The target was the uncharacterized protein C6orf136 homolog from Macaca mulatta, or possibly one domain of it. Its site was mostly helical, an aromatic and aliphatic surface interspersed with polar and basic side chains.

Target sequence: MEEHLSVMYERLRQELPKLFLQSHDYSLYSLDVEFINEILNIRTKGRTWYILSLTLCRFLAWNYFSQLRLEVLQLTRHPENWTLQARWRLVGLPVHLLFLRFYKRDKDELYRTYDAYSTFYLNSSGLICRHRLDKLMPSHSPPTPVKKLLVGALVALGLSEPEPNLNLCSKP

Starting design, a 66-residue minibinder: SAKLKYFERNYRRGYEGAKAAIRENFEDMKRKSGRPEEELDKEDEETLKLLKRIFKRAYETFMANN

Computed backbone of the complex, before any changes:
Amino acid sequence: MEEHLSVMYERLRQELPKLFLQSHDYSLYSLDVEFINEILNIRTKGRTWYILSLTLCRFLAWNYFSQLRLEVLQLTRHPENWTLQARWRLVGLPVHLLFLRFYKRDKDELYRTYDAYSTFYLNSSGLICRHRLDKLMPSHSPPTPVKKLLVGALVALGLSEPEPNLNLCSKP
Amino acid sequence: SAKLKYFERNYRRGYEGAKAAIRENFEDMKRKSGRPEEELDKEDEETLKLLKRIFKRAYETFMANN
Repeated sequence: MEEHLSVMYERLRQELPKLFLQSHDYSLYSLDVEFINEILNIRTKGRTWYILSLTLCRFLAWNYFSQLRLEVLQLTRHPENWTLQARWRLVGLPVHLLFLRFYKRDKDELYRTYDAYSTFYLNSSGLICRHRLDKLMPSHSPPTPVKKLLVGALVALGLSEPEPNLNLCSKP
Repeated sequence: SAKLKYFERNYRRGYEGAKAAIRENFEDMKRKSGRPEEELDKEDEETLKLLKRIFKRAYETFMANN
């Protein structure tokens, strides 16, 4: 088990900062991976749904932010419960503020940050079989344009009414 | 506008990346799951249709808000 955690630690250390720059390597995940997104109150089962969920998150971030990066603030191995835990920060310049960067003396005022906590659970094969995503405290609601984009995408999936707080089940 | 150009660039990149990831996922499932290939091909097609709906809806929402 500890060998699996060390292998996955190095893979996640390489993959997580690149999440919004290139495709994620989904071979790290079991076919039955469970995604528990406490930020959006969504739960999915199956790697197909996990790919769709992460793609939606990536797309939403690209549509709202320019100059987007993900900083991994901490990544730790936990042999006692077979997990890897990541604290990460999404840093970006909202697209609607992009023109202000040419007129502001302190451009850092325009950047926004969103912190989150991910727990990756490994199975006996060393693959991620569960990913739990939580907000860190204190947290902010997503900006209104991001919420509208998310709700629109969830409605396109047939998963939501106007409220974005739905639990998803995997396919029957 | 600069917002629209940024959205369109990311939309194309995001859509193509997701399509490739879904295709590779179903090829991997064919090798590993023991499920009938015809069943997996059908799920692959349905998943890609769903992906297209997601990006269409997200684009429409972006345009309505900007």

All structures were computed models of binder and target together, and all outcomes were predictions drawn from them rather than measurements.

The binder's first helix ran from target Val95 and Trp62 past Phe59 to Arg47. Its second helix lay against target Leu52, Phe59 and the stretch from Lys148 to Leu157. Each mutant was made from the best design so far, the incumbent, and compared with it.

The binder was first altered by A2M, which left its predicted grip about as it was. Neither alanine nor the longer methionine, at the tip of the first helix, made steady contact with the target. The starting design remained the incumbent.

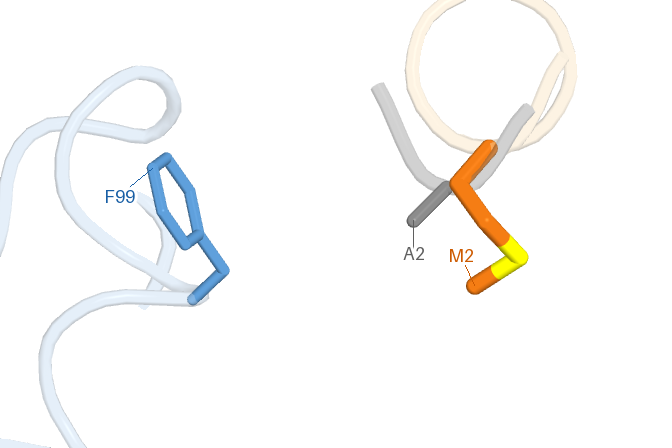
A2M near target Phe99, with the old side chain gray, the new one orange and target residues blue, as in all close-ups. The close-ups each come from a single predicted structure, whose polar contacts are dashed; the text goes by what most predictions agree on, which may be fewer bonds.

The consequence of T61Q was slightly weaker predicted binding. Late in the second helix, binder Thr61 had rested against target Lys148 and Leu149, whereas glutamine kept only Leu149. A flexible polar side chain may have suited this spot less well than a compact, branched one, and it was not kept.

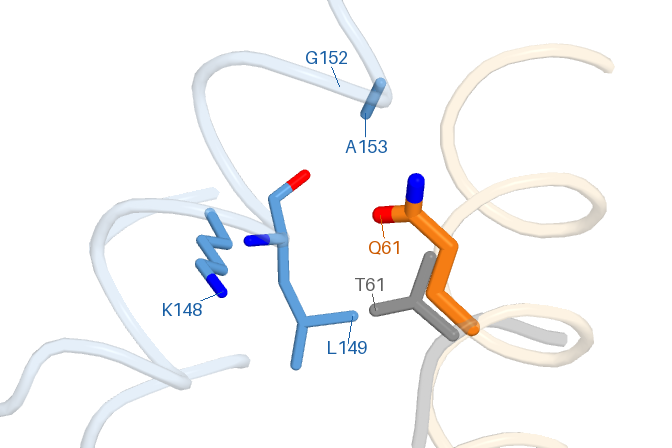
T61Q with target Lys148, Leu149, Gly152 and Ala153.

The T61I mutant's affinity was estimated to be close to the incumbent's. Isoleucine also gave up target Lys148, but touched Gly152 as well as Leu149. Branched like threonine and more hydrophobic, it probably made up for the loss in a way glutamine could not. Threonine stayed.

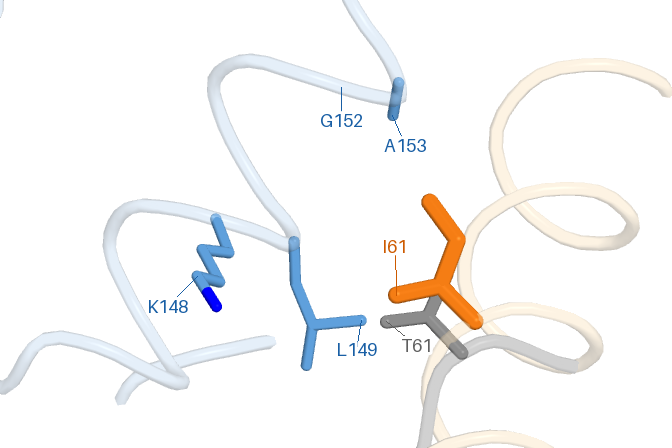
T61I with target Lys148, Leu149, Gly152 and Ala153.

When R13Q and N25Q were made together, predicted binding fell steeply. In the first helix, binder Arg13 had leaned on target Trp62, while Asn25 had hydrogen-bonded to target Arg47 and Thr48 and touched Ile51. The mutant could not be placed reliably on the target and was dropped. Glutamine's extra methylene might have spoiled the asparagine's bonding geometry, but the pair did not separate the two effects.

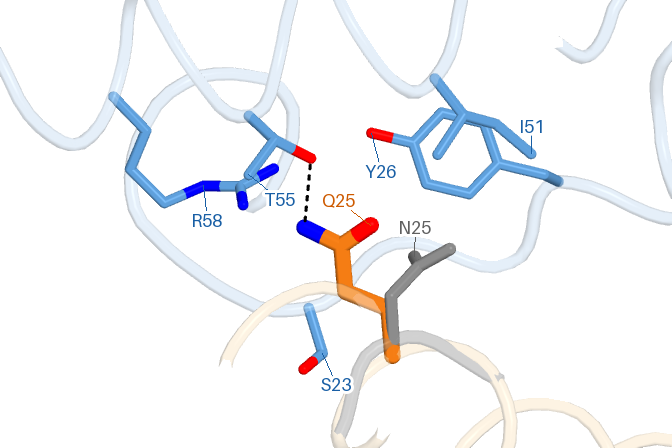
N25Q, with the old binder laid onto the new pose, near target Tyr26, Ile51 and Thr55.

With I54Y introduced, the computed verdict was no real change. Binder Ile54, in the second helix, had contacted target Leu157; tyrosine reached Leu56 and Ala153 instead, and binder Leu50 lost target Trp49 and Leu157. This looked like an even exchange of nonpolar contacts, and the incumbent stood.

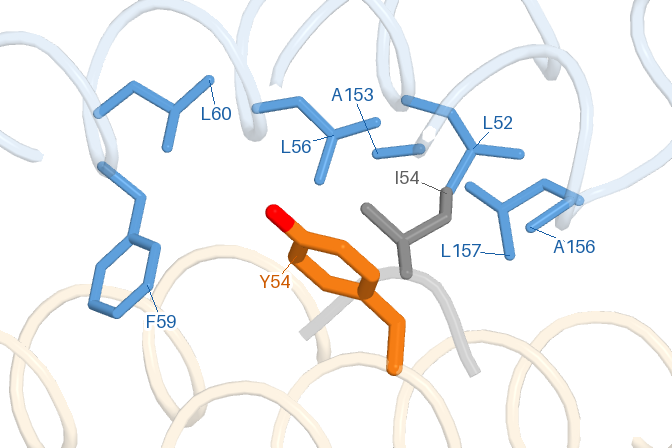
I54Y among target Leu56, Ala153 and Leu157.

The entry combining A21I and T47N was a large predicted regression. In the first helix, binder Ala21 had touched target Tyr26, and isoleucine added Gln22 and Ile51. In the second, Asn47 kept target Thr48 but lost threonine's contact with Leu52. Farther away, binder Tyr6 and Asn10 lost their hydrogen bonds to the target backbone. Either bulk at 21 or polarity at 47 could have unsettled the interface, and both were discarded.

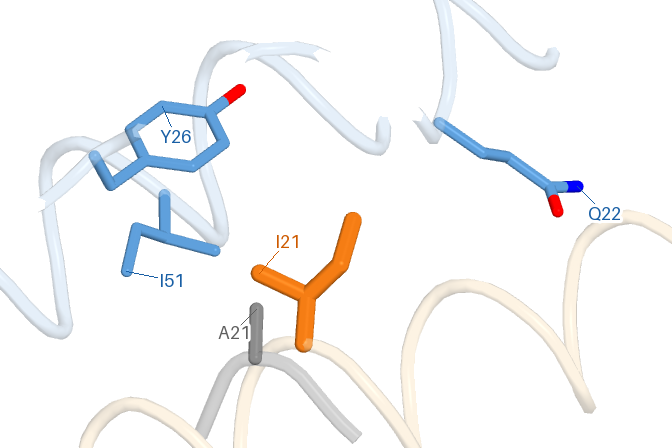
A21I with target Gln22, Tyr26 and Ile51.

Altering the binder by Y6H tightened its modelled grip slightly. Early in the first helix, Tyr6 had hydrogen-bonded to the backbone of target Phe65 and lain against Ser66 and Val95. Histidine shed that packing but bonded to the backbones of both Trp62 and Phe65. Its smaller ring, with two nitrogens, plausibly matched these exposed backbone groups better. This mutant became the incumbent.

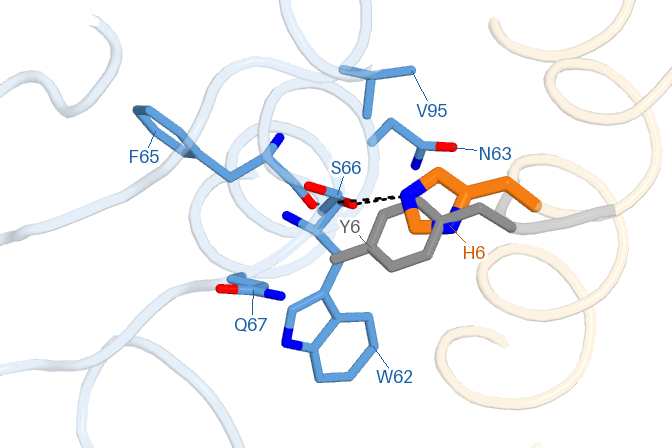
Y6H with target Trp62, Phe65, Ser66 and Val95.

G17D resulted in essentially preserved predicted binding. Neither glycine nor aspartate at this position midway along the first helix steadily engaged the target, so the new charge apparently had little to act on. It was not carried forward.

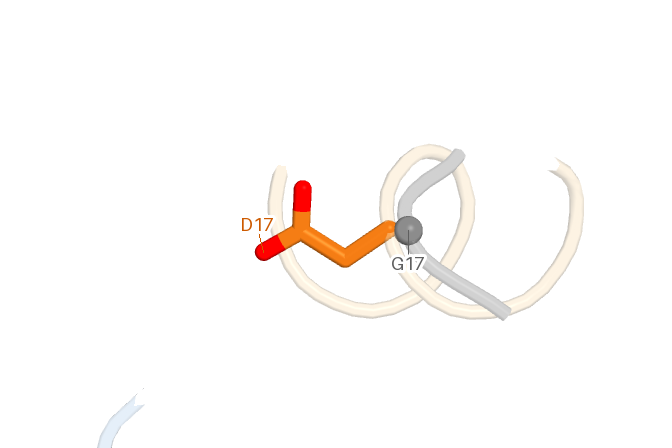
G17D, with no target residue close enough to be drawn.

The R13F mutant's estimated affinity was about level with the incumbent's. Binder Arg13 had touched target Trp62, whereas phenylalanine lay against Gln22 and formed a backbone hydrogen bond with it. Arginine was retained, though it seemed dispensable, which cast suspicion on N25Q in the earlier pair.

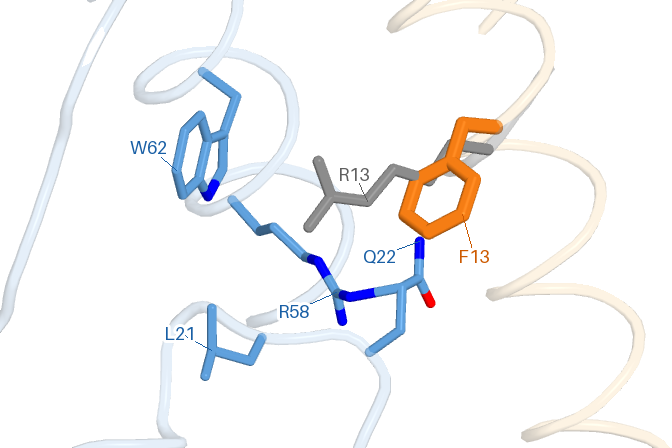
R13F with target Leu21, Gln22, Arg58 and Trp62.

On making R57H, predicted binding went down. Binder Arg57, in the second helix, had lain along target Gly152 and Val155. Histidine touched Gly152 and Ala153 and hydrogen-bonded to their backbones, while binder Asn65 lost a hydrogen bond to target Lys148. The new bonds perhaps failed to repay the loss of arginine's reach, and the mutation was rejected.

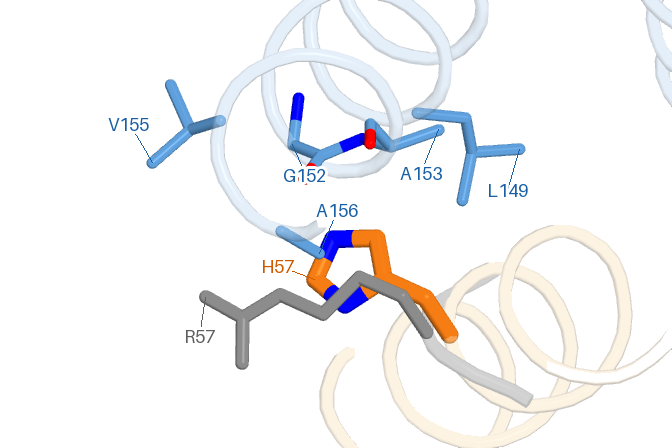
R57H with target Gly152, Ala153 and Val155.

Once A21F was introduced, the predicted verdict was severe impairment. Binder Ala21 had fitted against target Tyr26, but with phenylalanine no trustworthy arrangement of the complex emerged. Together with the mutant containing A21I, this suggested room for only a small side chain. Alanine stayed.

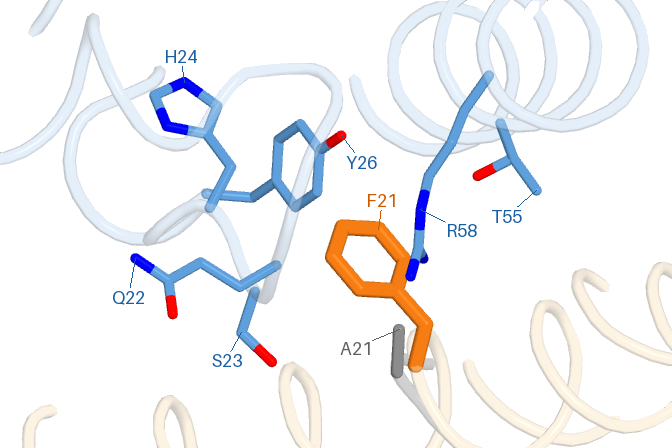
A21F, with the old binder laid onto the new pose, near target Gln22, Tyr26 and Thr55.

The pairing of G17D with K42A registered no predicted change from the incumbent. This time binder Asp17 hydrogen-bonded to target Ser23, while position 42, in the second helix, had no steady partner before or after. Binder Asn10 and Arg53 lost their bonds to the target backbone, possibly offsetting the gain. Neither mutation was kept.

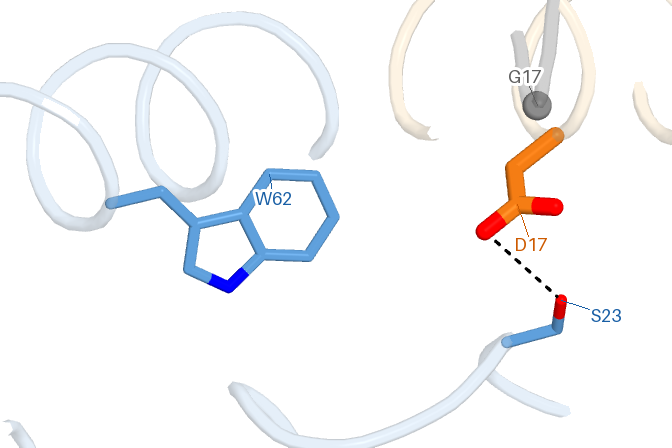
G17D with target Ser23 and Trp62.

The binder was next altered by F26Y, and its expected grip stayed much the same. Binder Phe26, in the first helix, had sat against target Thr48; tyrosine did likewise and added a hydrogen bond to it. However, binder Thr47 lost that same threonine and Leu50 lost target Trp49, which may have cancelled any benefit. Phenylalanine remained.

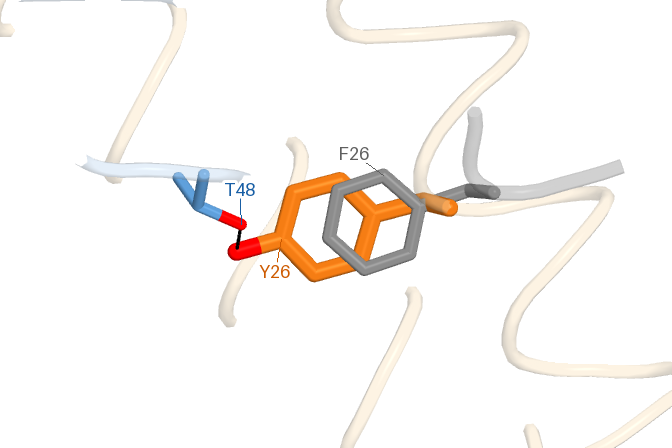
F26Y beside target Thr48.

The consequence of H6F with G14S was preserved binding in the model. Binder Phe6 touched target Asn63 and Val95, but its ring could not make histidine's hydrogen bonds. Two turns along the helix, Gly14 had only grazed target Thr55 and Trp62, and serine reached Phe59. A loss and a gain may have balanced, though neither was isolated, and the incumbent held.

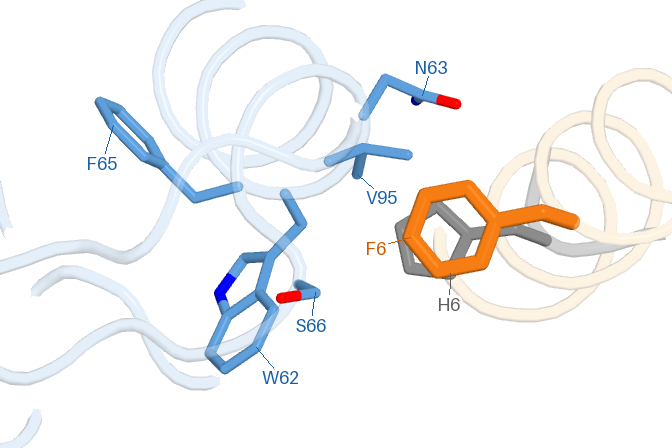
H6F with target Trp62, Asn63, Phe65 and Val95.

The G14I mutant's affinity was estimated to be slightly higher than the incumbent's. Where glycine had hardly reached the target, isoleucine nestled against Arg58, Phe59 and Trp62. It probably filled a vacant space beside the aromatic rings, and replacing glycine may also have steadied the helix. G14I joined Y6H in the new incumbent.

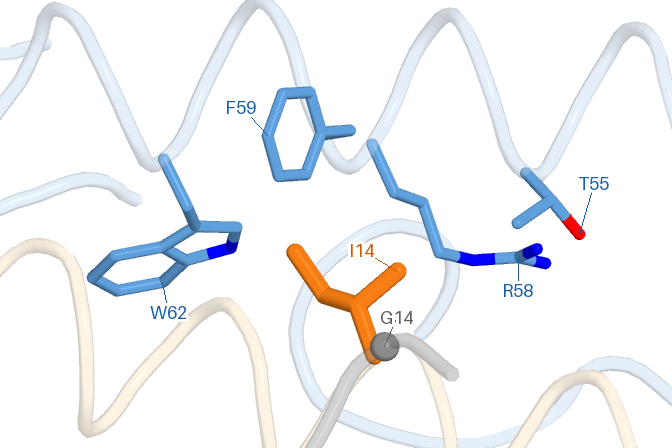
G14I with target Thr55, Arg58, Phe59 and Trp62.

When Y11A and A58L were made, predicted binding rose slightly. Both positions faced target Phe59, one from each helix. Binder Ala11 kept that contact without the tyrosine ring, and Leu58 kept it while adding target Leu56, Leu149 and Ala153. Better filling of this hydrophobic patch was a plausible cause, but neither mutation could be credited alone. Both were carried forward.

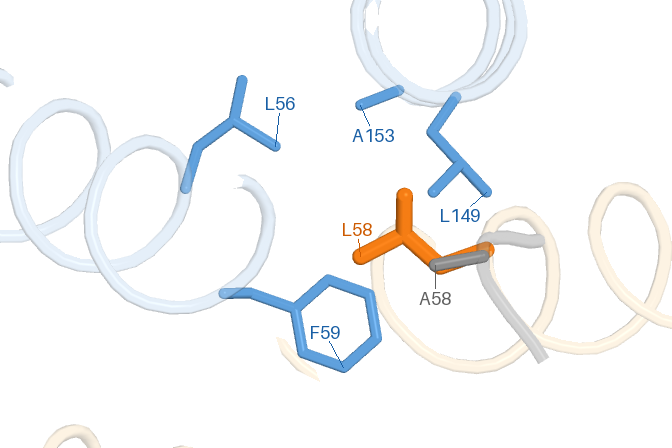
A58L with target Leu56, Phe59, Leu149 and Ala153.

For N25D, the computed verdict was heavy impairment. The binder adopted a different pose, in which Asp25 hydrogen-bonded to target Ser23 and touched Tyr26, abandoning asparagine's partners Arg47, Thr48 and Ile51. Aspartate has the same shape but carries a charge and lacks the amide's hydrogen-bond donor, so the site seemed to need the neutral amide despite the nearby arginine. Asparagine was retained.

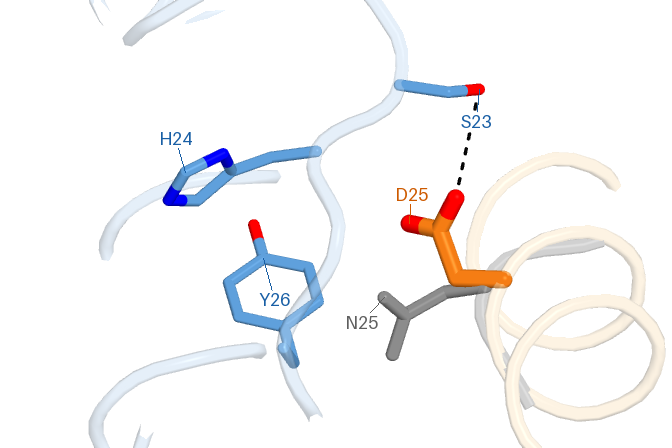
N25D, with the old binder laid onto the new pose, near target Ser23, His24 and Tyr26.

A18G went down as a slight predicted improvement on the incumbent. Binder Ala18, in the first helix, had pressed on target Thr55. Glycine only brushed it, and binder Ile14 gained contact with it instead. Removing the methyl group may have let the isoleucine settle closer, outweighing glycine's usual cost in a helix. This mutant became the incumbent.

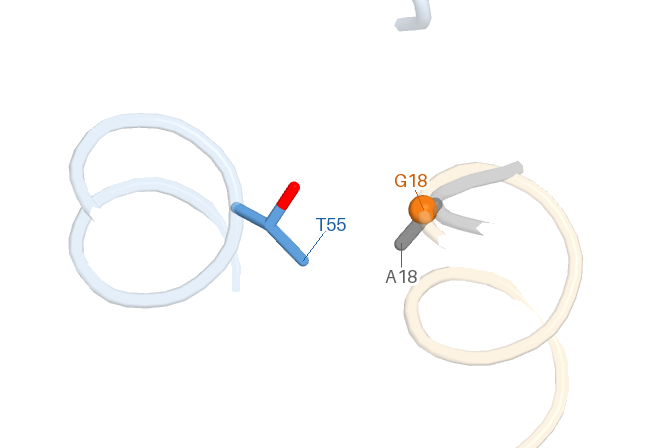
A18G beside target Thr55.

Altering the binder by D28W and N65D left its predicted grip about unchanged. In the first helix, binder Asp28 had formed a salt bridge with target Arg47, which tryptophan replaced with packing against Arg47 and Leu31. At the end of the second helix, Asp65 formed a salt bridge with target Lys148, which asparagine had scarcely touched. These changes may have offset each other, and neither was kept.

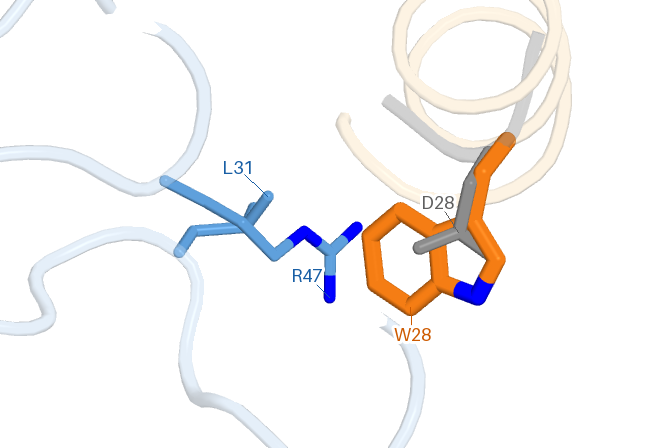
D28W with target Leu31 and Arg47.

The best design overall carried Y6H, Y11A, G14I, A18G and A58L. Although each accepted step was slight, its predicted binding was far better than the starting design's, and its interface was modelled with confidence.

Final sequence: SAKLKHFERNARRIYEGGKAAIRENFEDMKRKSGRPEEELDKEDEETLKLLKRIFKRLYETFMANN

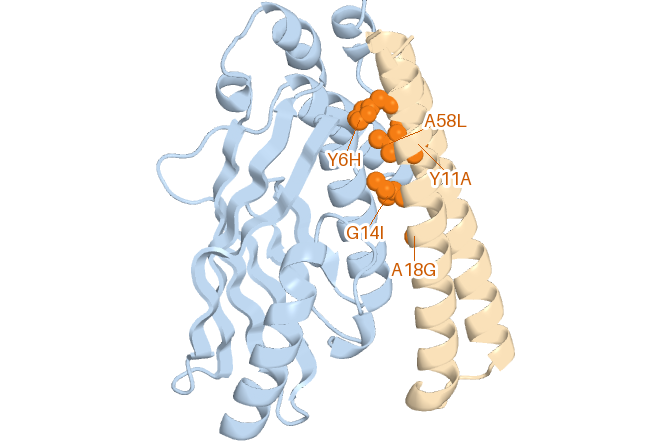
The whole final complex, with the target pale blue, the binder pale orange and side chains that differ from the start as orange spheres.

The predictions favored a hydrophobic center around target Phe59. Binder Ile14 filled the space by target Thr55, Arg58 and Trp62, while Leu58, introduced alongside Ala11, reached target Leu56, Leu149 and Ala153. Binder Phe7 and Phe55 also bordered this center but were never varied. Polar anchors flanked it: binder His6 and Asn10 bonded to the target backbone around Trp62, and the neutral amide of binder Asn25 bonded to target Arg47 and Thr48. Where the first helix ran close to the target, small residues were preferred, glycine at 18 (with Ile14 present) and alanine at 21.

The predictions most strongly disfavored bulk at binder position 21 and aspartate, probably also glutamine, at 25. Histidine was poorer than arginine at 57, and glutamine slightly poorer than threonine at 61. New hydrogen bonds or salt bridges at 17, 26 and 65 came with losses elsewhere and brought no net predicted gain.